# Interface mutations in a minibinder against a Mesorhizobium HxlR-type protein

The starting design is an 84-residue minibinder that sits with its first helix across an HTH hxlR-type domain-containing protein from Mesorhizobium. None of these binders has been made or assayed; all structures and outcomes are computed.

Target sequence: MINSTSDRSEDEDRVVHELFADKWTILVLQAIYRAESALRFNVLKRQLVGITQKTLTQSLRRLERNGLISRRLVDTAPPGVEYSVTDLGRSVRTLLNAIHHWTHDNADQITRAQHLFDQKQPKPSNGAW

Starting binder sequence: NSYKDITVTVIKEEDSMTIEVEYKGKTYTVPFDAKPKTELEVKEVINHVIMYVNFFVDDEELYDELYEALKEALEENGYTVVED

This is the structural model for those sequences.
Amino acid sequence: MINSTSDRSEDEDRVVHELFADKWTILVLQAIYRAESALRFNVLKRQLVGITQKTLTQSLRRLERNGLISRRLVDTAPPGVEYSVTDLGRSVRTLLNAIHHWTHDNADQITRAQHLFDQKQPKPSNGAW
Amino acid sequence: NSYKDITVTVIKEEDSMTIEVEYKGKTYTVPFDAKPKTELEVKEVINHVIMYVNFFVDDEELYDELYEALKEALEENGYTVVED
Repeated sequence: MINSTSDRSEDEDRVVHELFADKWTILVLQAIYRAESALRFNVLKRQLVGITQKTLTQSLRRLERNGLISRRLVDTAPPGVEYSVTDLGRSVRTLLNAIHHWTHDNADQITRAQHLFDQKQPKPSNGAW
Repeated sequence: NSYKDITVTVIKEEDSMTIEVEYKGKTYTVPFDAKPKTELEVKEVINHVIMYVNFFVDDEELYDELYEALKEALEENGYTVVED
């Protein structure tokens, strides 16, 4: 069957957007990964200072929908739901490590570019008129 | 307490609390071995029950309606529910 290159590219772009376009989704994945154990919603919310219930819920749904985490029912008192990272979710660590290494290797150049940019910005003026 | 076909019942005991959610003919029962004592703990009870019910009912739009039903039931039982 002929598979449209346009259709595949749009699906891949959507995945990139779902995972990387907002600040919280990857931070949620990292929190679950770092725990090396399954976590409950309230534990995640406490660890991710500033996240709302709605944003955490949406991030968890995105991660689960894309196969990066899974939910399981736990038979505790009270009974509850725990989230853990999947093998696919762990593989994102390789990508994040690559980004970290690139940033580390280029930190001086990036910092210098930031400095030059900031020196060129017009200074806000309250009385230069 | 019922909100758009959701009925939430808060059952308080001396040292414990049970929340029952009835939705579309099924009842989800969450027994807590302590009652919440702070506004944060009340929020965490709500979150816990929502995540538990959501495990069985994968309906994104249910979240807001279930939240409101839980809030109403807890307020009717003397708890203060503070928003995020």

Binder helix 1 covers target Phe41, Leu73 and Val81, while strand 3 rests against the target's Pro78–Pro79 loop. Around this nonpolar surface, binder Glu44, Asp58 and Asp84 form salt bridges with target Arg46, Arg61 and Lys45, respectively. Each variant mutates the best binder so far, called the parent.

(1) Pro31Glu + Phe56Tyr + Asp84Glu alters residues touching target Pro79, Leu73 and Lys45, respectively. The variant scores far below the parent. No reliable binding pose emerges, so the cause is unresolved, although added polarity beside nonpolar target residues may contribute.

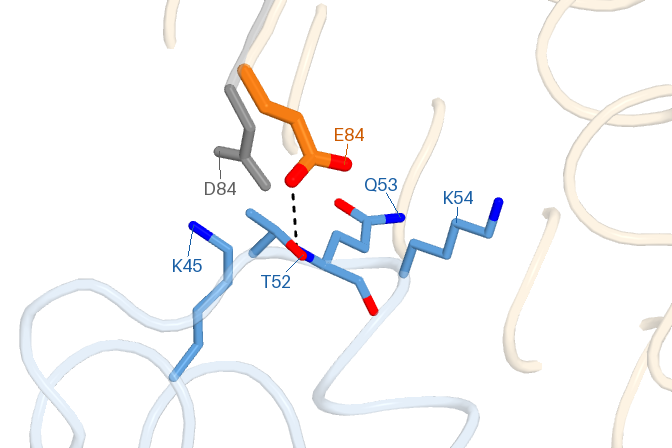
Asp84Glu, with the old side chain gray, the new one orange, and target Lys45, Thr52, Gln53 and Lys54 blue. Here and below, any dashes link polar atoms that lie close in one sampled model; the text counts only contacts that most of the models share.

(2) In Glu44Arg + Asn54Gln + Asp64Glu, the original glutamate pairs with target Arg46, the asparagine's backbone hydrogen-bonds to target Arg71, and the aspartate grazes target Lys54. The combination ranks much lower. Its placement is uncertain, but an arginine facing target Arg46 would plausibly turn attraction into repulsion.

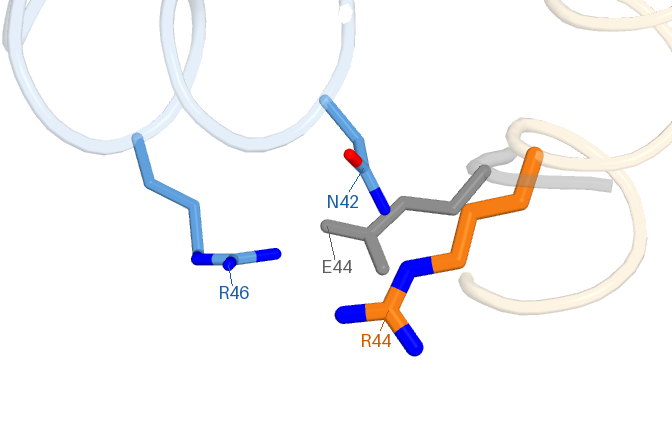
Glu44Arg beside target Asn42 and Arg46.

(3) Pro31Glu + Asn54Asp + Asp84Glu changes contacts with target Pro79, Arg71 and Lys45. It falls far below the parent and cannot be placed reliably. The mutations shared with variant 1 come under suspicion, though neither is tested alone.

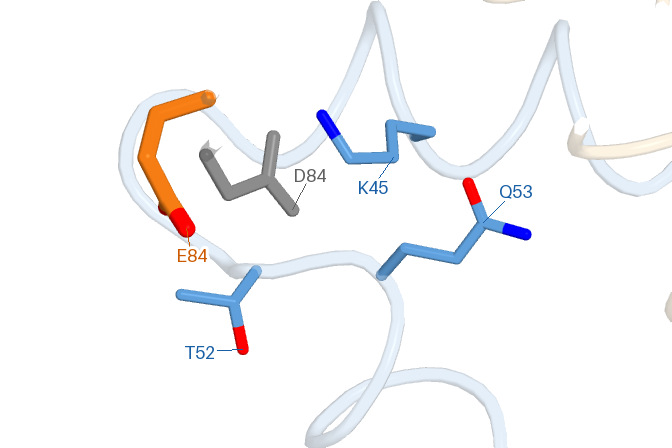
Asp84Glu beside target Lys45, Thr52 and Gln53.

(4) Phe32Val + Met51Phe + Tyr52Gln replaces side chains lying against target Pro78, Phe41 and Leu73, respectively. The ranking drops steeply, and the binding geometry is unsettled. Removing the aromatic rings at binder positions 32 and 52 may leave the nonpolar patch poorly covered.

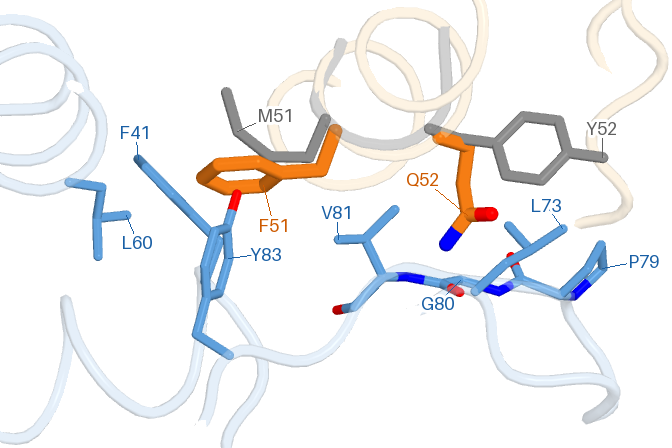
Met51Phe + Tyr52Gln laid onto the parent's pose, near target Phe41, Leu73, Pro79 and Tyr83.

(5) Pro31Met + Phe32Ile + Glu44Leu puts aliphatic side chains where the parent meets the target's proline loop, Asn42 and Arg46. This variant ranks far lower, with no dependable pose. Leucine cannot form the salt bridge to target Arg46, which is one possible cost.

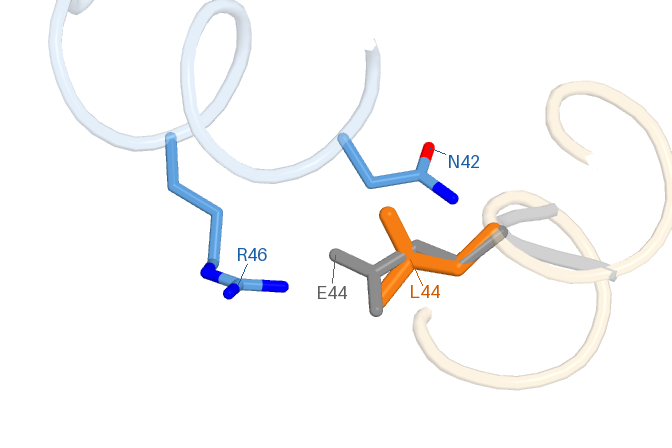
Glu44Leu laid onto the parent's pose, beside target Asn42 and Arg46.

(6) Glu44Leu + Asp58Glu + Tyr63Trp changes the partners of target Arg46, Arg61 and Thr57. The result scores well below the parent, and its position on the target is unclear. As in variant 5, losing the acid at binder position 44 may matter.

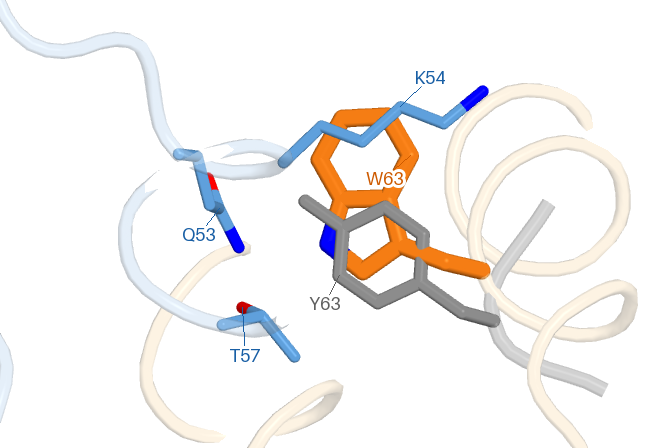
Tyr63Trp near target Gln53, Lys54 and Thr57.

(7) Glu20Asp + Glu44Asp + Met51Gln involves a residue without stable target contact, the acid paired with target Arg46, and the methionine against target Phe41. The variant scores above the parent and replaces it. Binder Asp44 keeps the salt bridge, while Gln51 retains the packing and adds hydrogen bonds to target Thr57 and Tyr83. An amide probably suits these hydroxyls better than methionine does, although its contribution is not isolated.

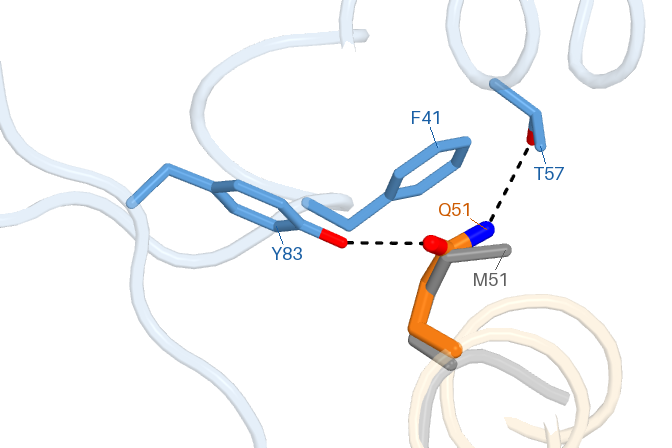
Met51Gln among target Phe41, Thr57 and Tyr83.

(8) Asn47Gln + Asp58Glu + Tyr67His lengthens an amide bonded to target Asn42 and Gln53, extends the acid paired with target Arg61, and replaces a ring skimming target Gln53. It ranks much lower. Binder Gln47 loses the hydrogen bonds, Glu58 switches to target Arg71 and approaches a like charge, and Asp44 loses contact with target Asn42. The longer side chains seem to overshoot a closely spaced polar network.

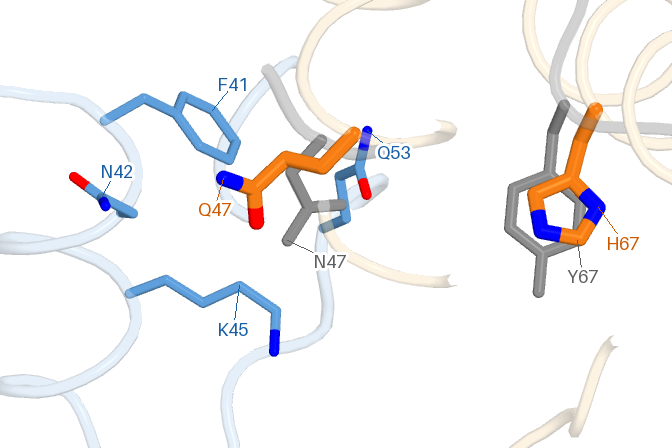
Asn47Gln + Tyr67His with target Phe41, Asn42, Lys45 and Gln53.

(9) Asp44Leu + Gln51Trp + Tyr63Ser replaces the partner of target Arg46, the amide bonded to target Thr57 and Tyr83, and a ring lying along target Gln53, Lys54 and Thr57. The variant scores far below the parent and lacks a trustworthy pose. Lost charge pairing, crowding by tryptophan and reduced packing are all possible causes.

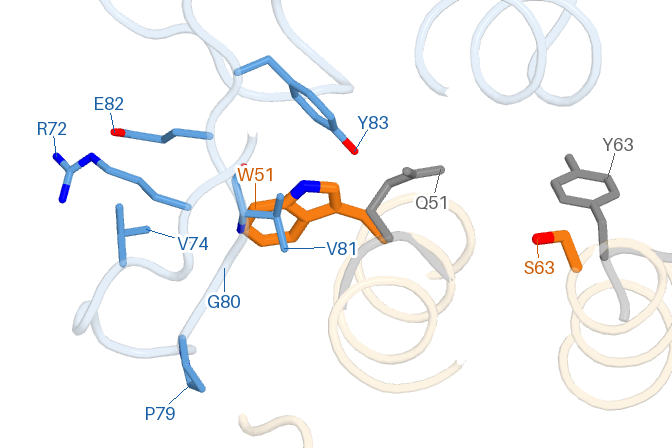
Gln51Trp + Tyr63Ser laid onto the parent's pose, with target Arg72, Pro79, Val81 and Tyr83.

(10) In Phe32Tyr + His48Asn + Asn54Leu, both original rings touch target Pro78, the histidine hydrogen-bonds to the backbone of target Pro79, and the asparagine's backbone bonds to target Arg71. This combination ranks higher and becomes the parent. Binder Asn48 keeps the bond to target Pro79 and adds one to target Arg40; Tyr32 still meets target Pro78, and Leu54 makes only glancing contact. Binder Val30 shifts to target Pro79, Pro31 settles against it too, and Gln51 reaches target Val81. The smaller residue at position 48 may let the loop fit more closely, but the gain belongs to the mutations jointly.

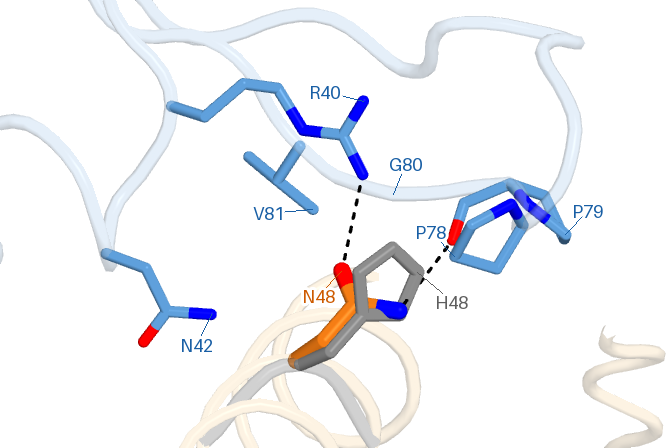
His48Asn beside target Arg40, Asn42, Pro78 and Pro79.

(11) Asp44Phe + Glu60Arg + Asp84Ala replaces acids paired with target Arg46, Arg61 and Lys45. A large fall in rank follows, with no credible pose. Stripping negative charge from a surface that faces basic residues is a likely explanation.

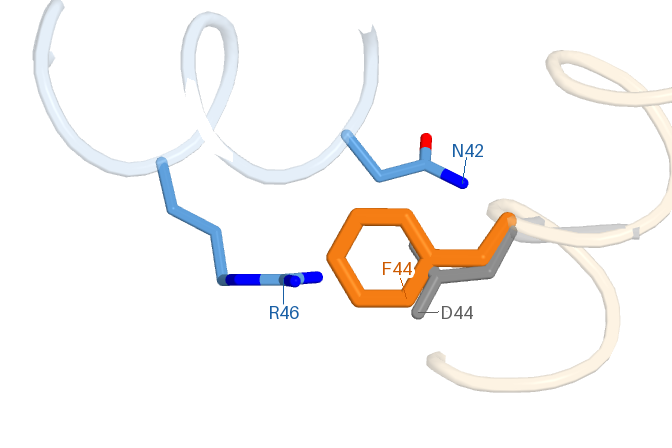
Asp44Phe laid onto the parent's pose, beside target Asn42 and Arg46.

(12) Asn48Asp + Asp58Gly + Tyr63Lys changes the link to target Arg40 and Pro79, the salt bridge to target Arg61, and the ring along the target's Gln53–Thr57 segment. It scores far below the parent. Binder Asp48 pairs with target Arg40 and bonds to target Asn42 but releases the Pro79 backbone, presumably because a carboxylate cannot donate a hydrogen bond. Binder Gly58 disengages and Lys63 keeps only target Thr57, so the losses appear to outweigh the new salt bridge.

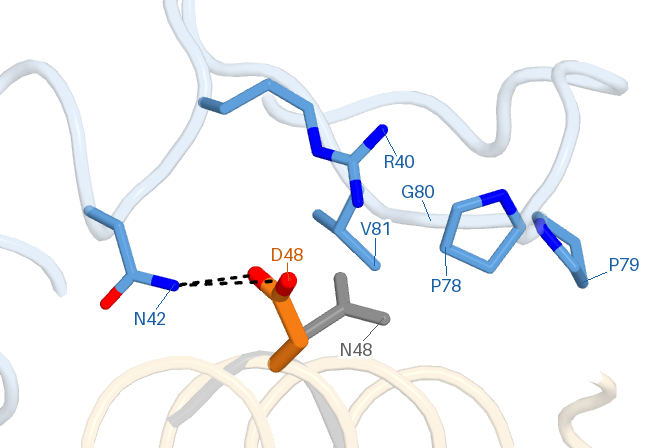
Asn48Asp beside target Arg40, Asn42 and Pro79.

(13) Asn47Glu + Gln51Asp + Tyr63Asp introduces acids where the parent packs and hydrogen-bonds around target Phe41, Gln53 and Thr57. The variant ranks lower. Binder Glu47 and Asp63 gain salt bridges to target Lys45 and Lys54, but position 47 loses its hydrogen bonds, and Asp51 bonds to target Tyr83 without reaching Thr57. Extra charge pairing seems a poor substitute for the original fit.

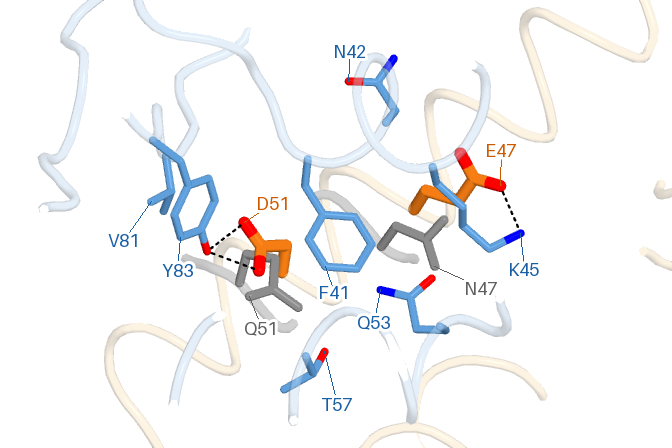
Asn47Glu + Gln51Asp with target Phe41, Asn42, Lys45, Thr57 and Tyr83.

(14) Pro31Ala + Tyr52Phe + Glu60Leu alters contacts with target Pro79, Leu73 and Arg61. It scores about level with the parent, which is retained. Binder Phe52 preserves the packing, suggesting that the hydroxyl is dispensable, while Ala31 only brushes the loop. Binder Leu60 moves to target Gln58, and a new salt bridge from binder Asp58 to target Arg71 may offset the lost one.

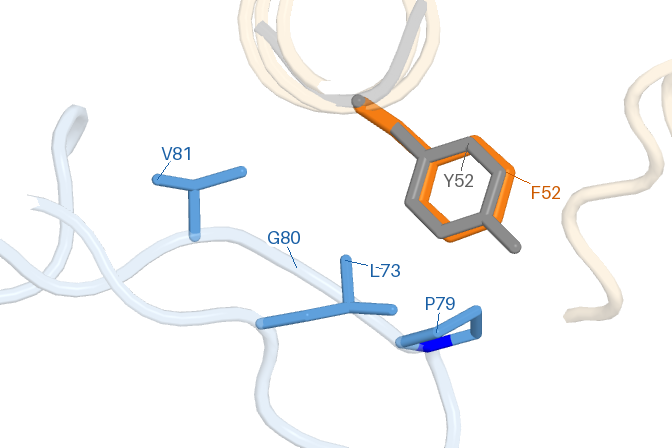
Tyr52Phe against target Leu73, Pro79, Gly80 and Val81.

(15) Thr29Tyr + Pro31Leu + Tyr32Trp enlarges strand residues that graze or rest on target Pro78 and Pro79. The result ranks far lower. Binder Trp32 still meets target Pro78, Leu31 touches the loop lightly, and Tyr29 has no lasting contact. These modest contact changes do not explain so large a drop.

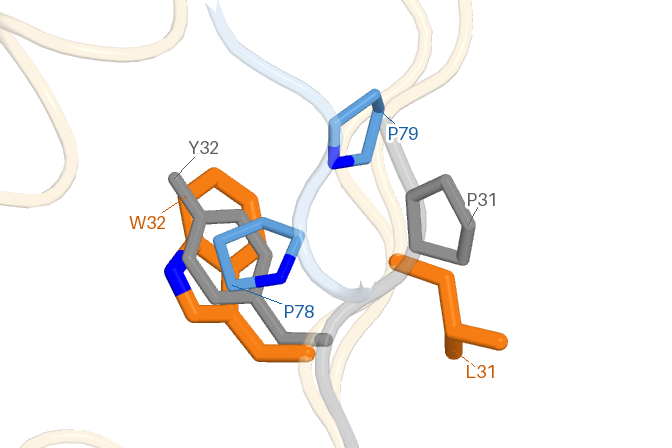
Pro31Leu + Tyr32Trp beside target Pro78 and Pro79.

(16) Phe55Leu + Tyr67Val + Asp84Thr replaces a ring spanning target Arg71, Arg72, Leu73 and Val81, a marginal contact with target Gln53, and the terminal acid paired with target Lys45. It scores below the parent. Binder Leu55 misses target Arg72, Phe56 leaves target Leu73, and neither Val67 nor Thr84 holds a contact. Both thinner packing and the released terminus may contribute.

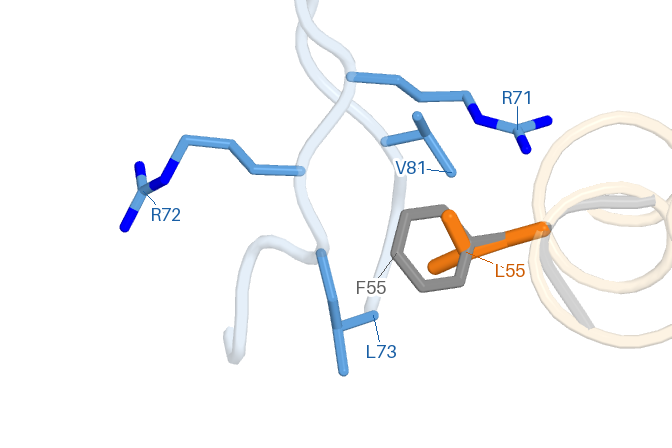
Phe55Leu against target Arg71, Arg72, Leu73 and Val81.

(17) Gln51Arg + Glu60Leu + Tyr63Phe changes residues bonded to target Thr57 and Tyr83, to target Arg61, and to the backbone of target Lys54, respectively. The variant ranks lower. Packing largely survives and binder Asp58 gains target Arg71, but of those original polar links only the one to Thr57 remains. Since Glu60Leu is tolerated in variant 14, the missing hydrogen bonds are the likelier cause.

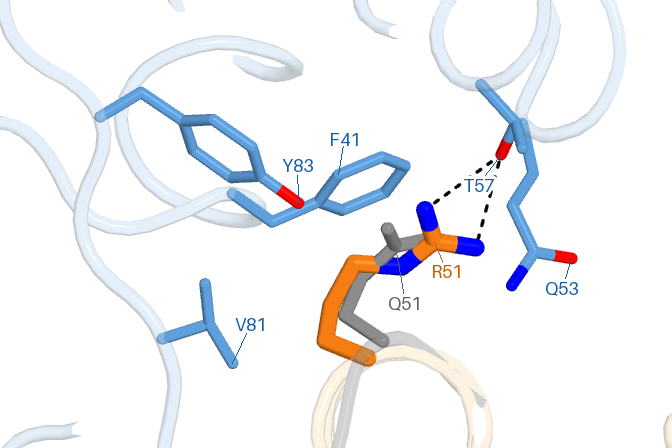
Gln51Arg among target Phe41, Thr57, Val81 and Tyr83.

(18) Pro31Val + Asp44Asn + Asp84Tyr replaces the proline on target Pro79 and the acids paired with target Arg46 and Lys45. This combination scores below the parent. Binder Asn44 keeps its contacts with target Asn42 but forms no salt bridge, and Val31 and Tyr84 merely skim the surface. Lost charge pairing is again a plausible reason.

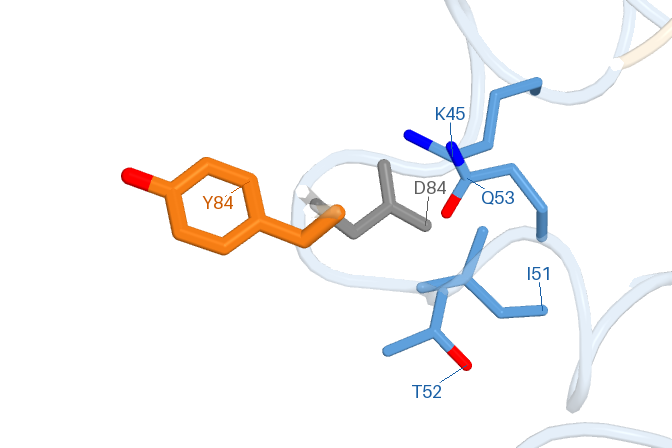
Asp84Tyr beside target Lys45, Ile51, Thr52 and Gln53.

The best design overall is variant 10, carrying Glu20Asp + Phe32Tyr + Glu44Asp + His48Asn + Met51Gln + Asn54Leu. It ranks far above the starting design, and its interface is predicted with confidence.

Final binder sequence: NSYKDITVTVIKEEDSMTIDVEYKGKTYTVPYDAKPKTELEVKDVINNVIQYVLFFVDDEELYDELYEALKEALEENGYTVVED

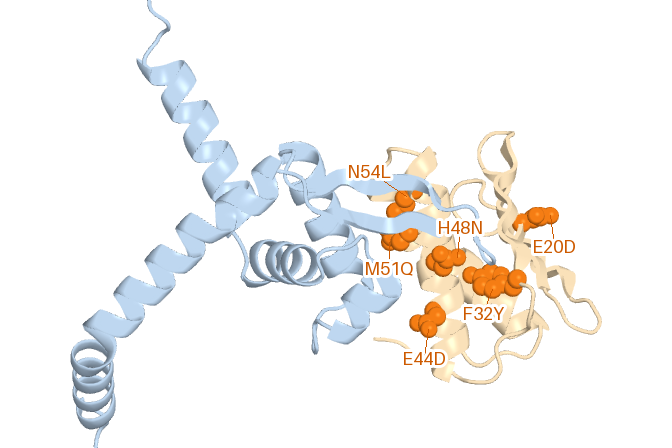
The final complex, with the target pale blue, the binder pale orange, and side chains that differ from the start as orange spheres.

Against this target, the predictions favor neutral amides of the appropriate length at the center of helix 1. Binder Asn47 bonds to target Asn42 and Gln53, binder Asn48 to target Arg40 and the Pro79 backbone, and binder Gln51 to target Thr57 and Tyr83 while covering Phe41. Aromatic rings surround them, with binder positions 32, 52, 55 and 56 covering the target's proline loop and Leu73 patch, and binder Tyr63 lying along the target's Gln53–Thr57 segment. At the rim, the predictions favor aspartates at binder positions 44, 58 and 84, facing target Arg46, Arg61 and Lys45.

The predictions disfavor removing those acids, charging or enlarging the central amides, and adding bulk along strand 3, whereas binder Glu60 and the Tyr52 hydroxyl appear replaceable. Because every variant combines mutations, these preferences at individual positions remain inferences.